Interviewer: The starting design is a nanobody against a DUF7455 domain-containing protein from Microbacterium.

The target sequence: MVPNADAPIEHVPSRLTSQDRCDACGAQAYIAATVNGSELLYCAHHGRRFAPRLRPLASRWTDETQRLGT

The starting nanobody: EVQLVESGGGLVQPGGSLRLSCAASRFTSNIRRFYWVRQAPGKGLEWVSEIRTSRNSIKYPDSVKGRFTISRDNAKNTLYLQMNSLRPEDTAVYYCAARGFSDGLPPNTLEFHYRGQGTLVTVSS

How does it sit?

Designer: It has no reliable placement on the target. All structures and binding effects here are predictions, not experimental findings. Residues are numbered sequentially along each chain, and mutations are always the binder's.

Interviewer: What comes of R33K/Y35F/R52K?

Designer: These CDR1 and CDR2 residues have no defined contacts to begin with. The variant is predicted to bind worse than the start. The lysines keep the positive charges and phenylalanine drops a hydroxyl, but with the binder still unplaced, contacts cannot explain the decline.

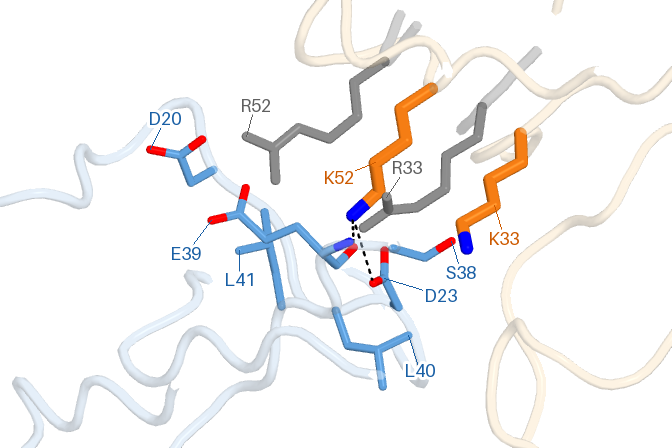
R52K and R33K, with old side chains in gray, new ones in orange, and target residues including Asp20, Asp23 and Glu39 in blue. In every panel, a dashed line is a polar contact in that particular model; the discussion ignores those that don't recur across predictions.

Interviewer: And R55F/G100Y/S102D?

Designer: One site is in CDR2 and two are in CDR3, none with known partners. The calculation disfavors the set. Adding two aromatic rings and an acid leaves the placement uncertain.

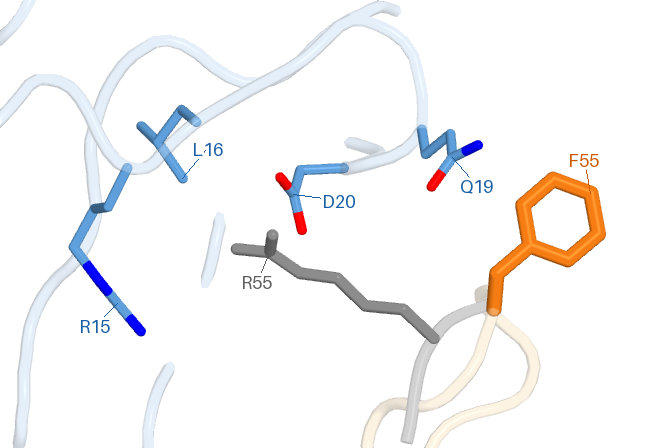
R55F beside target Arg15, Leu16, Gln19 and Asp20.

Interviewer: How about R32G/S102R/P106S?

Designer: Again, the old residues have no assignable contacts. Predicted binding is weaker. Gaining glycine and losing proline might loosen the loops, though no dependable complex emerges to support that.

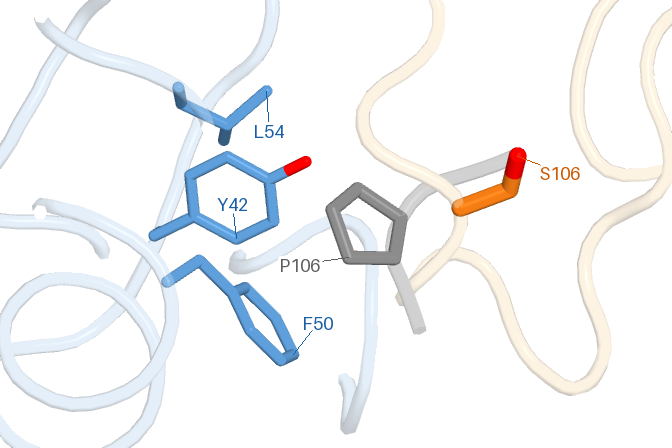
P106S with target Tyr42, Phe50 and Leu54.

Interviewer: What does R33D/E50L/S102M do?

Designer: It alters one residue in each CDR, all without established partners, and gives a poorer predicted binder. Reversing a charge and adding hydrophobic side chains fails to settle the binder, so the start remains the incumbent.

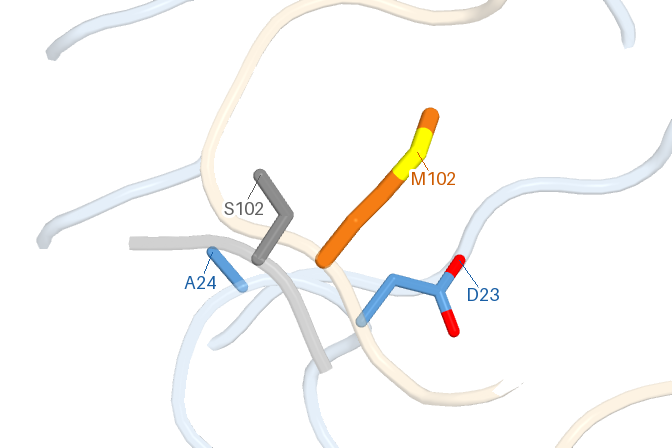
S102M near target Asp23 and Ala24.

Interviewer: What about G100R/F101Y/P106I?

Designer: All lie in CDR3, with no defined contacts beforehand. Predicted binding is far stronger, and this becomes the incumbent. The binder now settles with Tyr101 against the target loop of Asp23, Ala24, Cys25 and Gly26. Its Arg100 only grazes target Asp23, as Ile106 does target Leu40. The tyrosine may anchor a reshaped CDR3, but the three mutations share the credit.

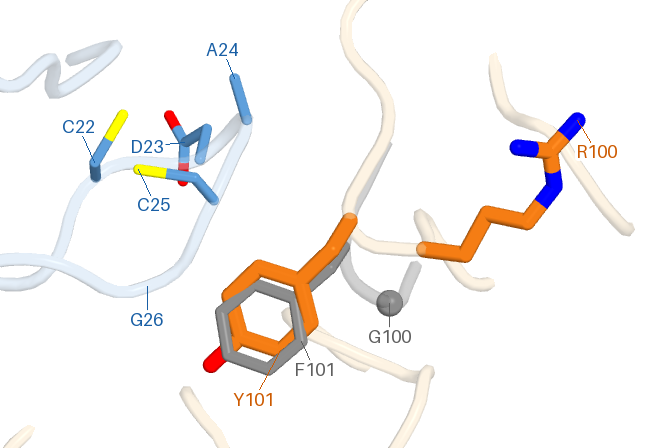
F101Y and G100R along the target stretch from Cys22 to Gly26.

Interviewer: How does R32K/R33G/S57T compare?

Designer: Both arginines form salt bridges with target Asp23 and hydrogen-bond to the target backbone, Arg32 at Arg21 and Arg33 at Glu39. Binder Ser57 has no lasting contact. The variant is predicted to bind worse. Lys32 keeps its bridge and Thr57 brushes target Asp20, but Gly33 touches nothing. Binder Arg52 takes over Arg33's partners, apparently without making up the loss.

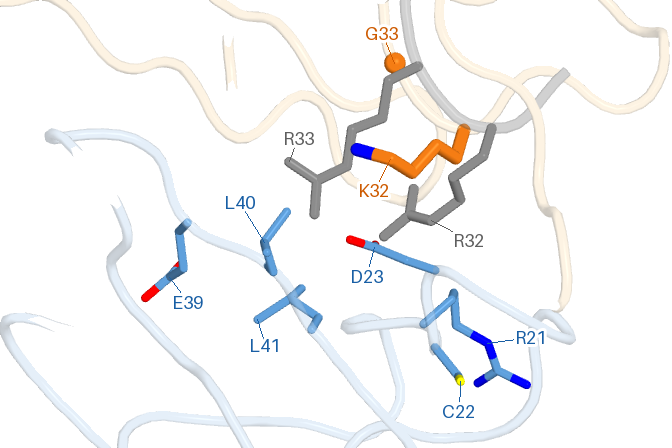
R32K and R33G with target Arg21, Asp23 and Glu39.

Interviewer: Where does R52H/S54N/L105V lead?

Designer: Arg52 pairs with target Asp20, Ser54 skims target Gln19 and Arg21, and Leu105 rests on the target's helical Phe50, Arg53 and Leu54. The calculation strongly disfavors this round, and the placement becomes unreliable. Histidine is shorter than arginine and mostly neutral, while valine has less reach than leucine, so two footholds may weaken together.

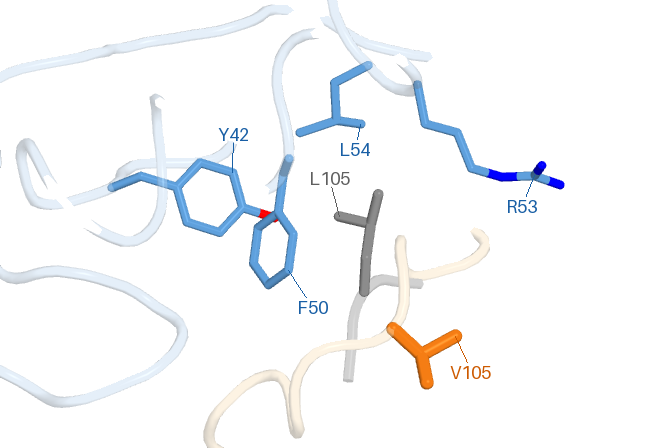
L105V beside target Tyr42, Phe50, Arg53 and Leu54.

Interviewer: And D103E/P107I?

Designer: Asp103 meets target Arg49 through a salt bridge and a backbone hydrogen bond, while Pro107 lies against target Leu57. The pair is favored by the calculation and carried forward. Glu103 keeps the bridge and also packs against and hydrogen-bonds to target His46, plausibly through its extra reach. Ile107 stays on Leu57. Binder Tyr101 gains target Cys22, although binder Thr109 lets go of target Val35 and Leu40.

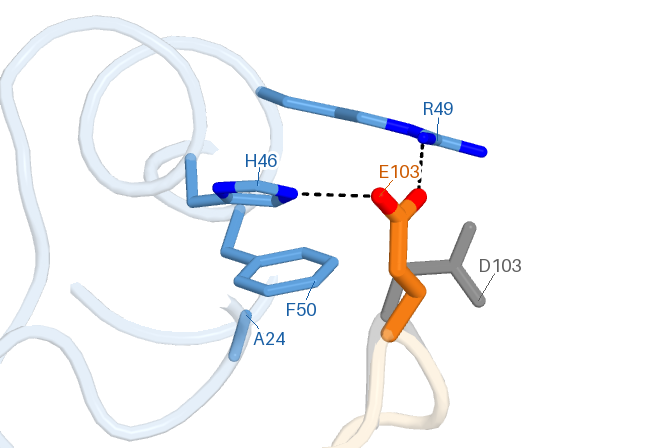
D103E with target Ala24, His46, Arg49 and Phe50.

Interviewer: What happens with R32A/R55K/T109P?

Designer: Arg32 engages target Arg21 and Asp23, Arg55 lies along target Gln19 and bridges to Asp20, and Thr109 touches target Asn36 and Ser38. The result is a better predicted binder and the new incumbent. Ala32 hardly reaches Asp23, Lys55 preserves the arginine's contacts, and Pro109 keeps Asn36. Binder Arg52 switches its bridge from target Glu39 to Asp20 and gains target Leu41, while Tyr101 trades target Ala24 for Arg21. Less crowding of positive charges or a stiffer CDR3 might explain the gain.

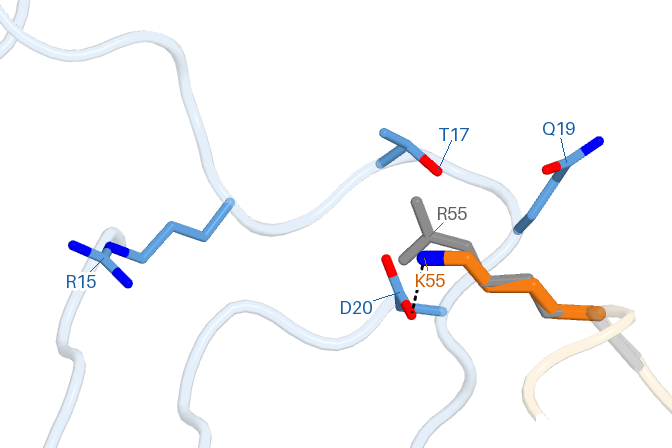
R55K near target Arg15, Thr17, Gln19 and Asp20.

Interviewer: How does R99Y/S102V/P109N fare?

Designer: Arg99 lightly touches target Ser38 and Leu40, Ser102 bonds backbone to backbone with target Asp23 and Ala24, and Pro109 sits on target Asn36. Predicted binding is much weaker. Tyr99 makes no stable contact, yet Val102 keeps the backbone bonds and Asn109 hydrogen-bonds to Ser38. The cost may be indirect: binder Arg52 leaves target Asp20 for Asp23, and Arg33 loses its bond to target Glu39.

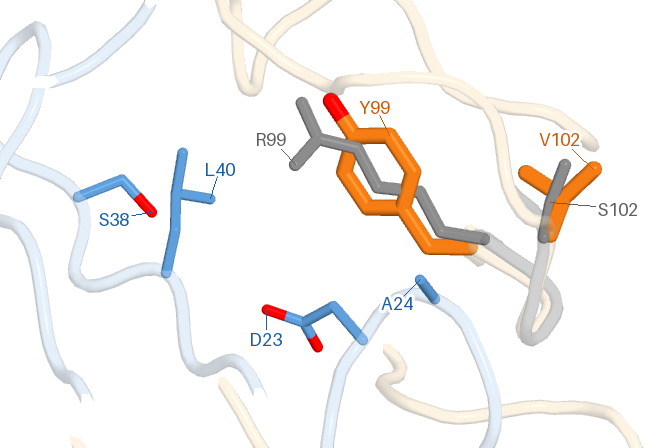
S102V and R99Y with target Asp23, Ala24, Ser38 and Leu40.

Interviewer: What about F34L/E103G?

Designer: Phe34 has no regular partner, whereas Glu103 holds target His46 and Arg49. This variant is predicted to bind worse. Leu34 also stays off the target, and Gly103 makes only a backbone bond to target Ala24. Losing the acid is the likely cost, despite new salt bridges elsewhere, though Leu34 could affect the binder's own fold.

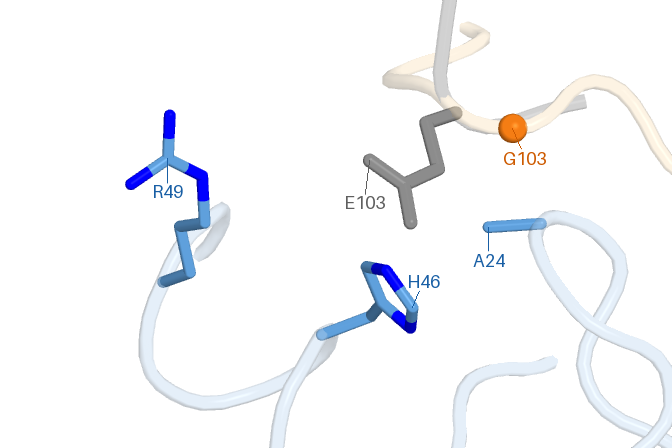
E103G beside target Ala24, His46 and Arg49.

Interviewer: And R33K/R99G/E103N?

Designer: Arg33 holds target Asp23 and the Glu39 backbone, Arg99 skirts target Ser38 and Leu40, and Glu103 spans target His46 and Arg49. The set gives a far poorer predicted binder. Lys33 retains both interactions, Gly99 has none, and Asn103 bonds only to the backbone of target Ala24. The missing acid again probably matters, perhaps compounded by binder Arg52 leaving target Asp20.

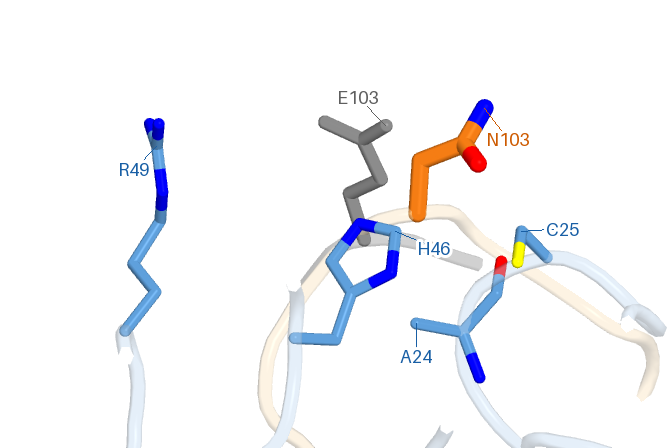
E103N with target Ala24, Cys25, His46 and Arg49.

Interviewer: What follows from Y101W/E103R/P109S?

Designer: Tyr101 covers target Arg21, Cys22, Asp23 and Gly26, with Glu103 on target His46 and Arg49, and Pro109 on target Asn36. The calculation heavily disfavors the combination, and no trustworthy arrangement remains. Arg103 would put a positive charge beside target Arg49, and tryptophan may be too bulky for the loop.

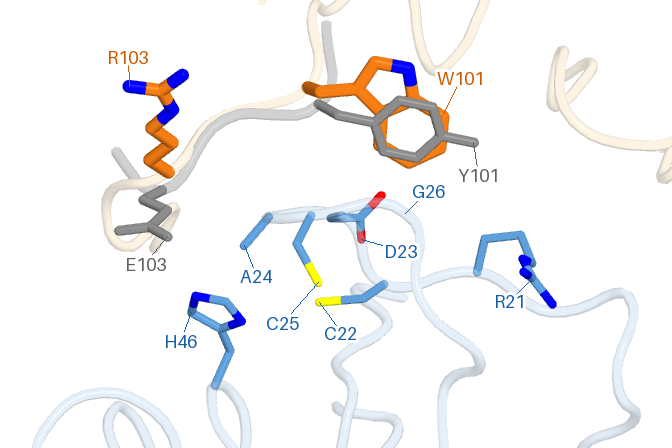
Y101W and E103R near target Arg21 through Gly26, and His46.

Interviewer: How about N56G/G104E/I106V?

Designer: Asn56 and Gly104 have no persistent contacts, and Ile106 just grazes target Leu40. Predicted binding is essentially unchanged, so the incumbent stays. Gly56 and Glu104 remain unengaged and Val106 keeps the light touch, suggesting that these positions are peripheral.

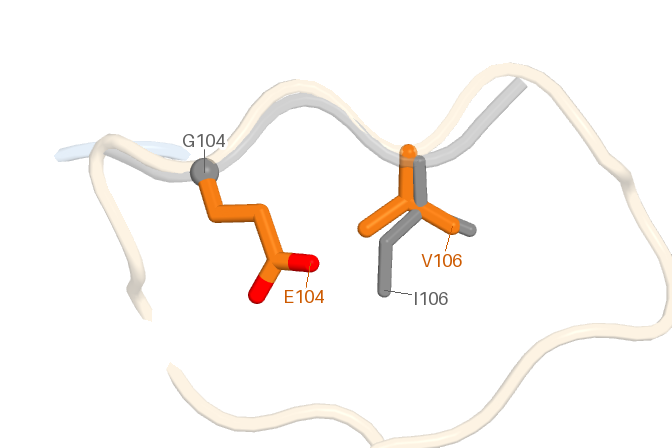
I106V and G104E, with no target residue close enough to draw.

Interviewer: What does R33H/K55L/L105F give?

Designer: Arg33 and Lys55 bridge to target Asp23 and Asp20 respectively, and Leu105 fits against target Phe50, Arg53 and Leu54. The variant is predicted to bind far worse and has no clear placement. Two positive charges facing acids disappear, and phenylalanine may fit the helix poorly. Either could contribute.

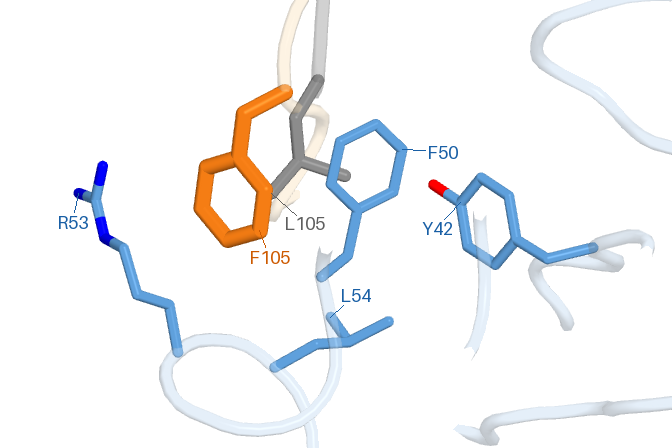
L105F with target Tyr42, Phe50, Arg53 and Leu54.

Interviewer: And R52Y/Y101K/S102Y?

Designer: Arg52 contacts target Asp20 and Leu41, while Tyr101 and Ser102 hold the loop around target Asp23. Predicted binding is far weaker, leaving the complex unresolved. Plausibly, losing both a salt bridge and a flat packing surface is costly, and Tyr102 may crowd the backbone pairing.

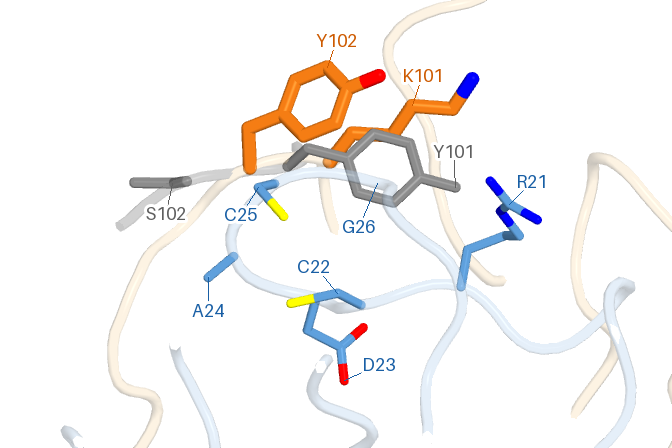
Y101K and S102Y along target Arg21 through Gly26.

Interviewer: How does A32N/Y101L/I107A turn out?

Designer: Ala32 brushes target Asp23, Tyr101 covers the surrounding loop, and Ile107 presses on target Leu54 and Leu57. It is a poorer predicted binder. Asn32 gains a hydrogen bond to Asp23, but Leu101 shifts off target Arg21 and Cys22 toward Ala24 and Cys25, and Ala107 makes only glancing contacts. Reduced packing seems to outweigh the new bond.

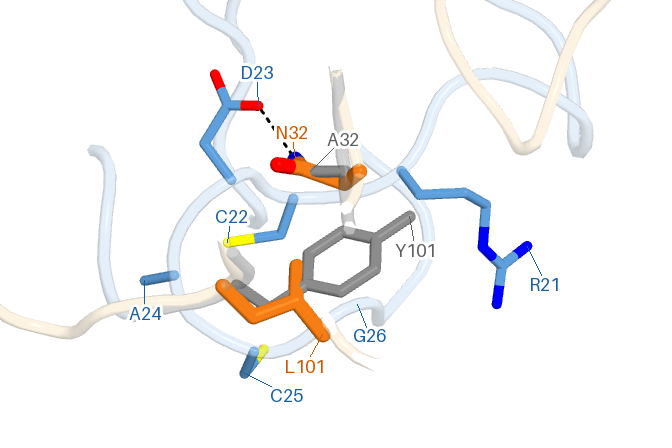
Y101L and A32N beside target Arg21 through Gly26.

Interviewer: What about R33M/S54G/S102I?

Designer: Arg33 engages target Asp23 and Glu39, Ser54 bonds to the backbone of target Gln19 and leans on Arg21, and Ser102 pairs with target Asp23 and Ala24. This round is strongly disfavored by the calculation, and the binder's position becomes uncertain. Methionine cannot replace the salt bridge, and branched isoleucine may hinder the close approach of the backbones.

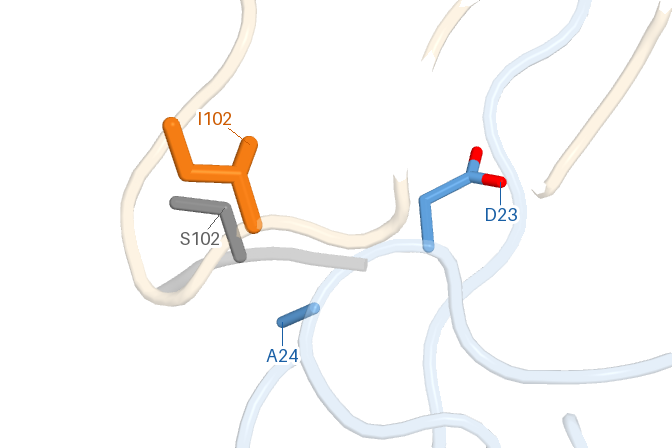
S102I near target Asp23 and Ala24.

Interviewer: And R52Y/K59H/I107W?

Designer: Arg52 holds target Asp20 and Leu41, Lys59 faintly touches target Glu39, and Ile107 rests on target Leu54 and Leu57. The variant is predicted to bind much worse. Tyr52 keeps Leu41 and bonds to the Glu39 backbone but forms no salt bridge, His59 is unengaged, and Trp107 keeps only Leu57. Despite new hydrogen bonds elsewhere, binder Glu103 loses its bridge to target Arg49, perhaps because tryptophan displaces CDR3.

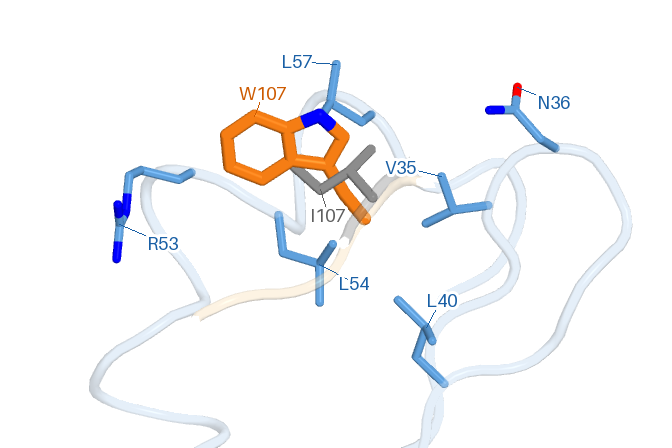
I107W with target Val35, Leu40, Leu54 and Leu57.

Interviewer: Which design is best overall?

Designer: The one carrying R32A/R55K/G100R/F101Y/D103E/P106I/P107I/T109P. It is predicted to bind far better than the start, with moderate confidence in its interface.

Its sequence: EVQLVESGGGLVQPGGSLRLSCAASRFTSNIARFYWVRQAPGKGLEWVSEIRTSKNSIKYPDSVKGRFTISRDNAKNTLYLQMNSLRPEDTAVYYCAARRYSEGLIINPLEFHYRGQGTLVTVSS

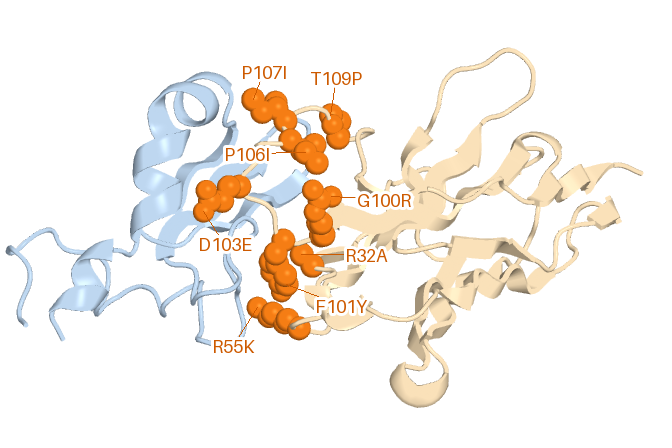
The whole final complex, with the target in pale blue, the binder in pale orange, and side chains that differ from the start as orange spheres.

Interviewer: What does this target want from a binder?

Designer: The predictions favor positive side chains facing its acidic loop: binder Arg33 at target Asp23, and binder Arg52 and Lys55 at target Asp20, with the binder's small polar Ser54 alongside. In CDR3, they favor Tyr101 lying on that loop and a compact Ser102 pairing with its backbone. The helical surface suits an acid with reach, binder Glu103 at target His46 and Arg49, followed by aliphatic packing from binder Leu105 and Ile107 across target Phe50, Arg53, Leu54 and Leu57. Binder Pro109 adds a contact with target Asn36.

Because the mutations come in groups, these individual preferences are inferences. Binder positions 56, 104 and 106 appear to allow some variation. The predictions disfavor sets that remove the positive charge at 33, 52 or 55, drop the acid at 103, replace Tyr101, enlarge Ser102, or swap Leu105 or Ile107 for smaller or aromatic side chains.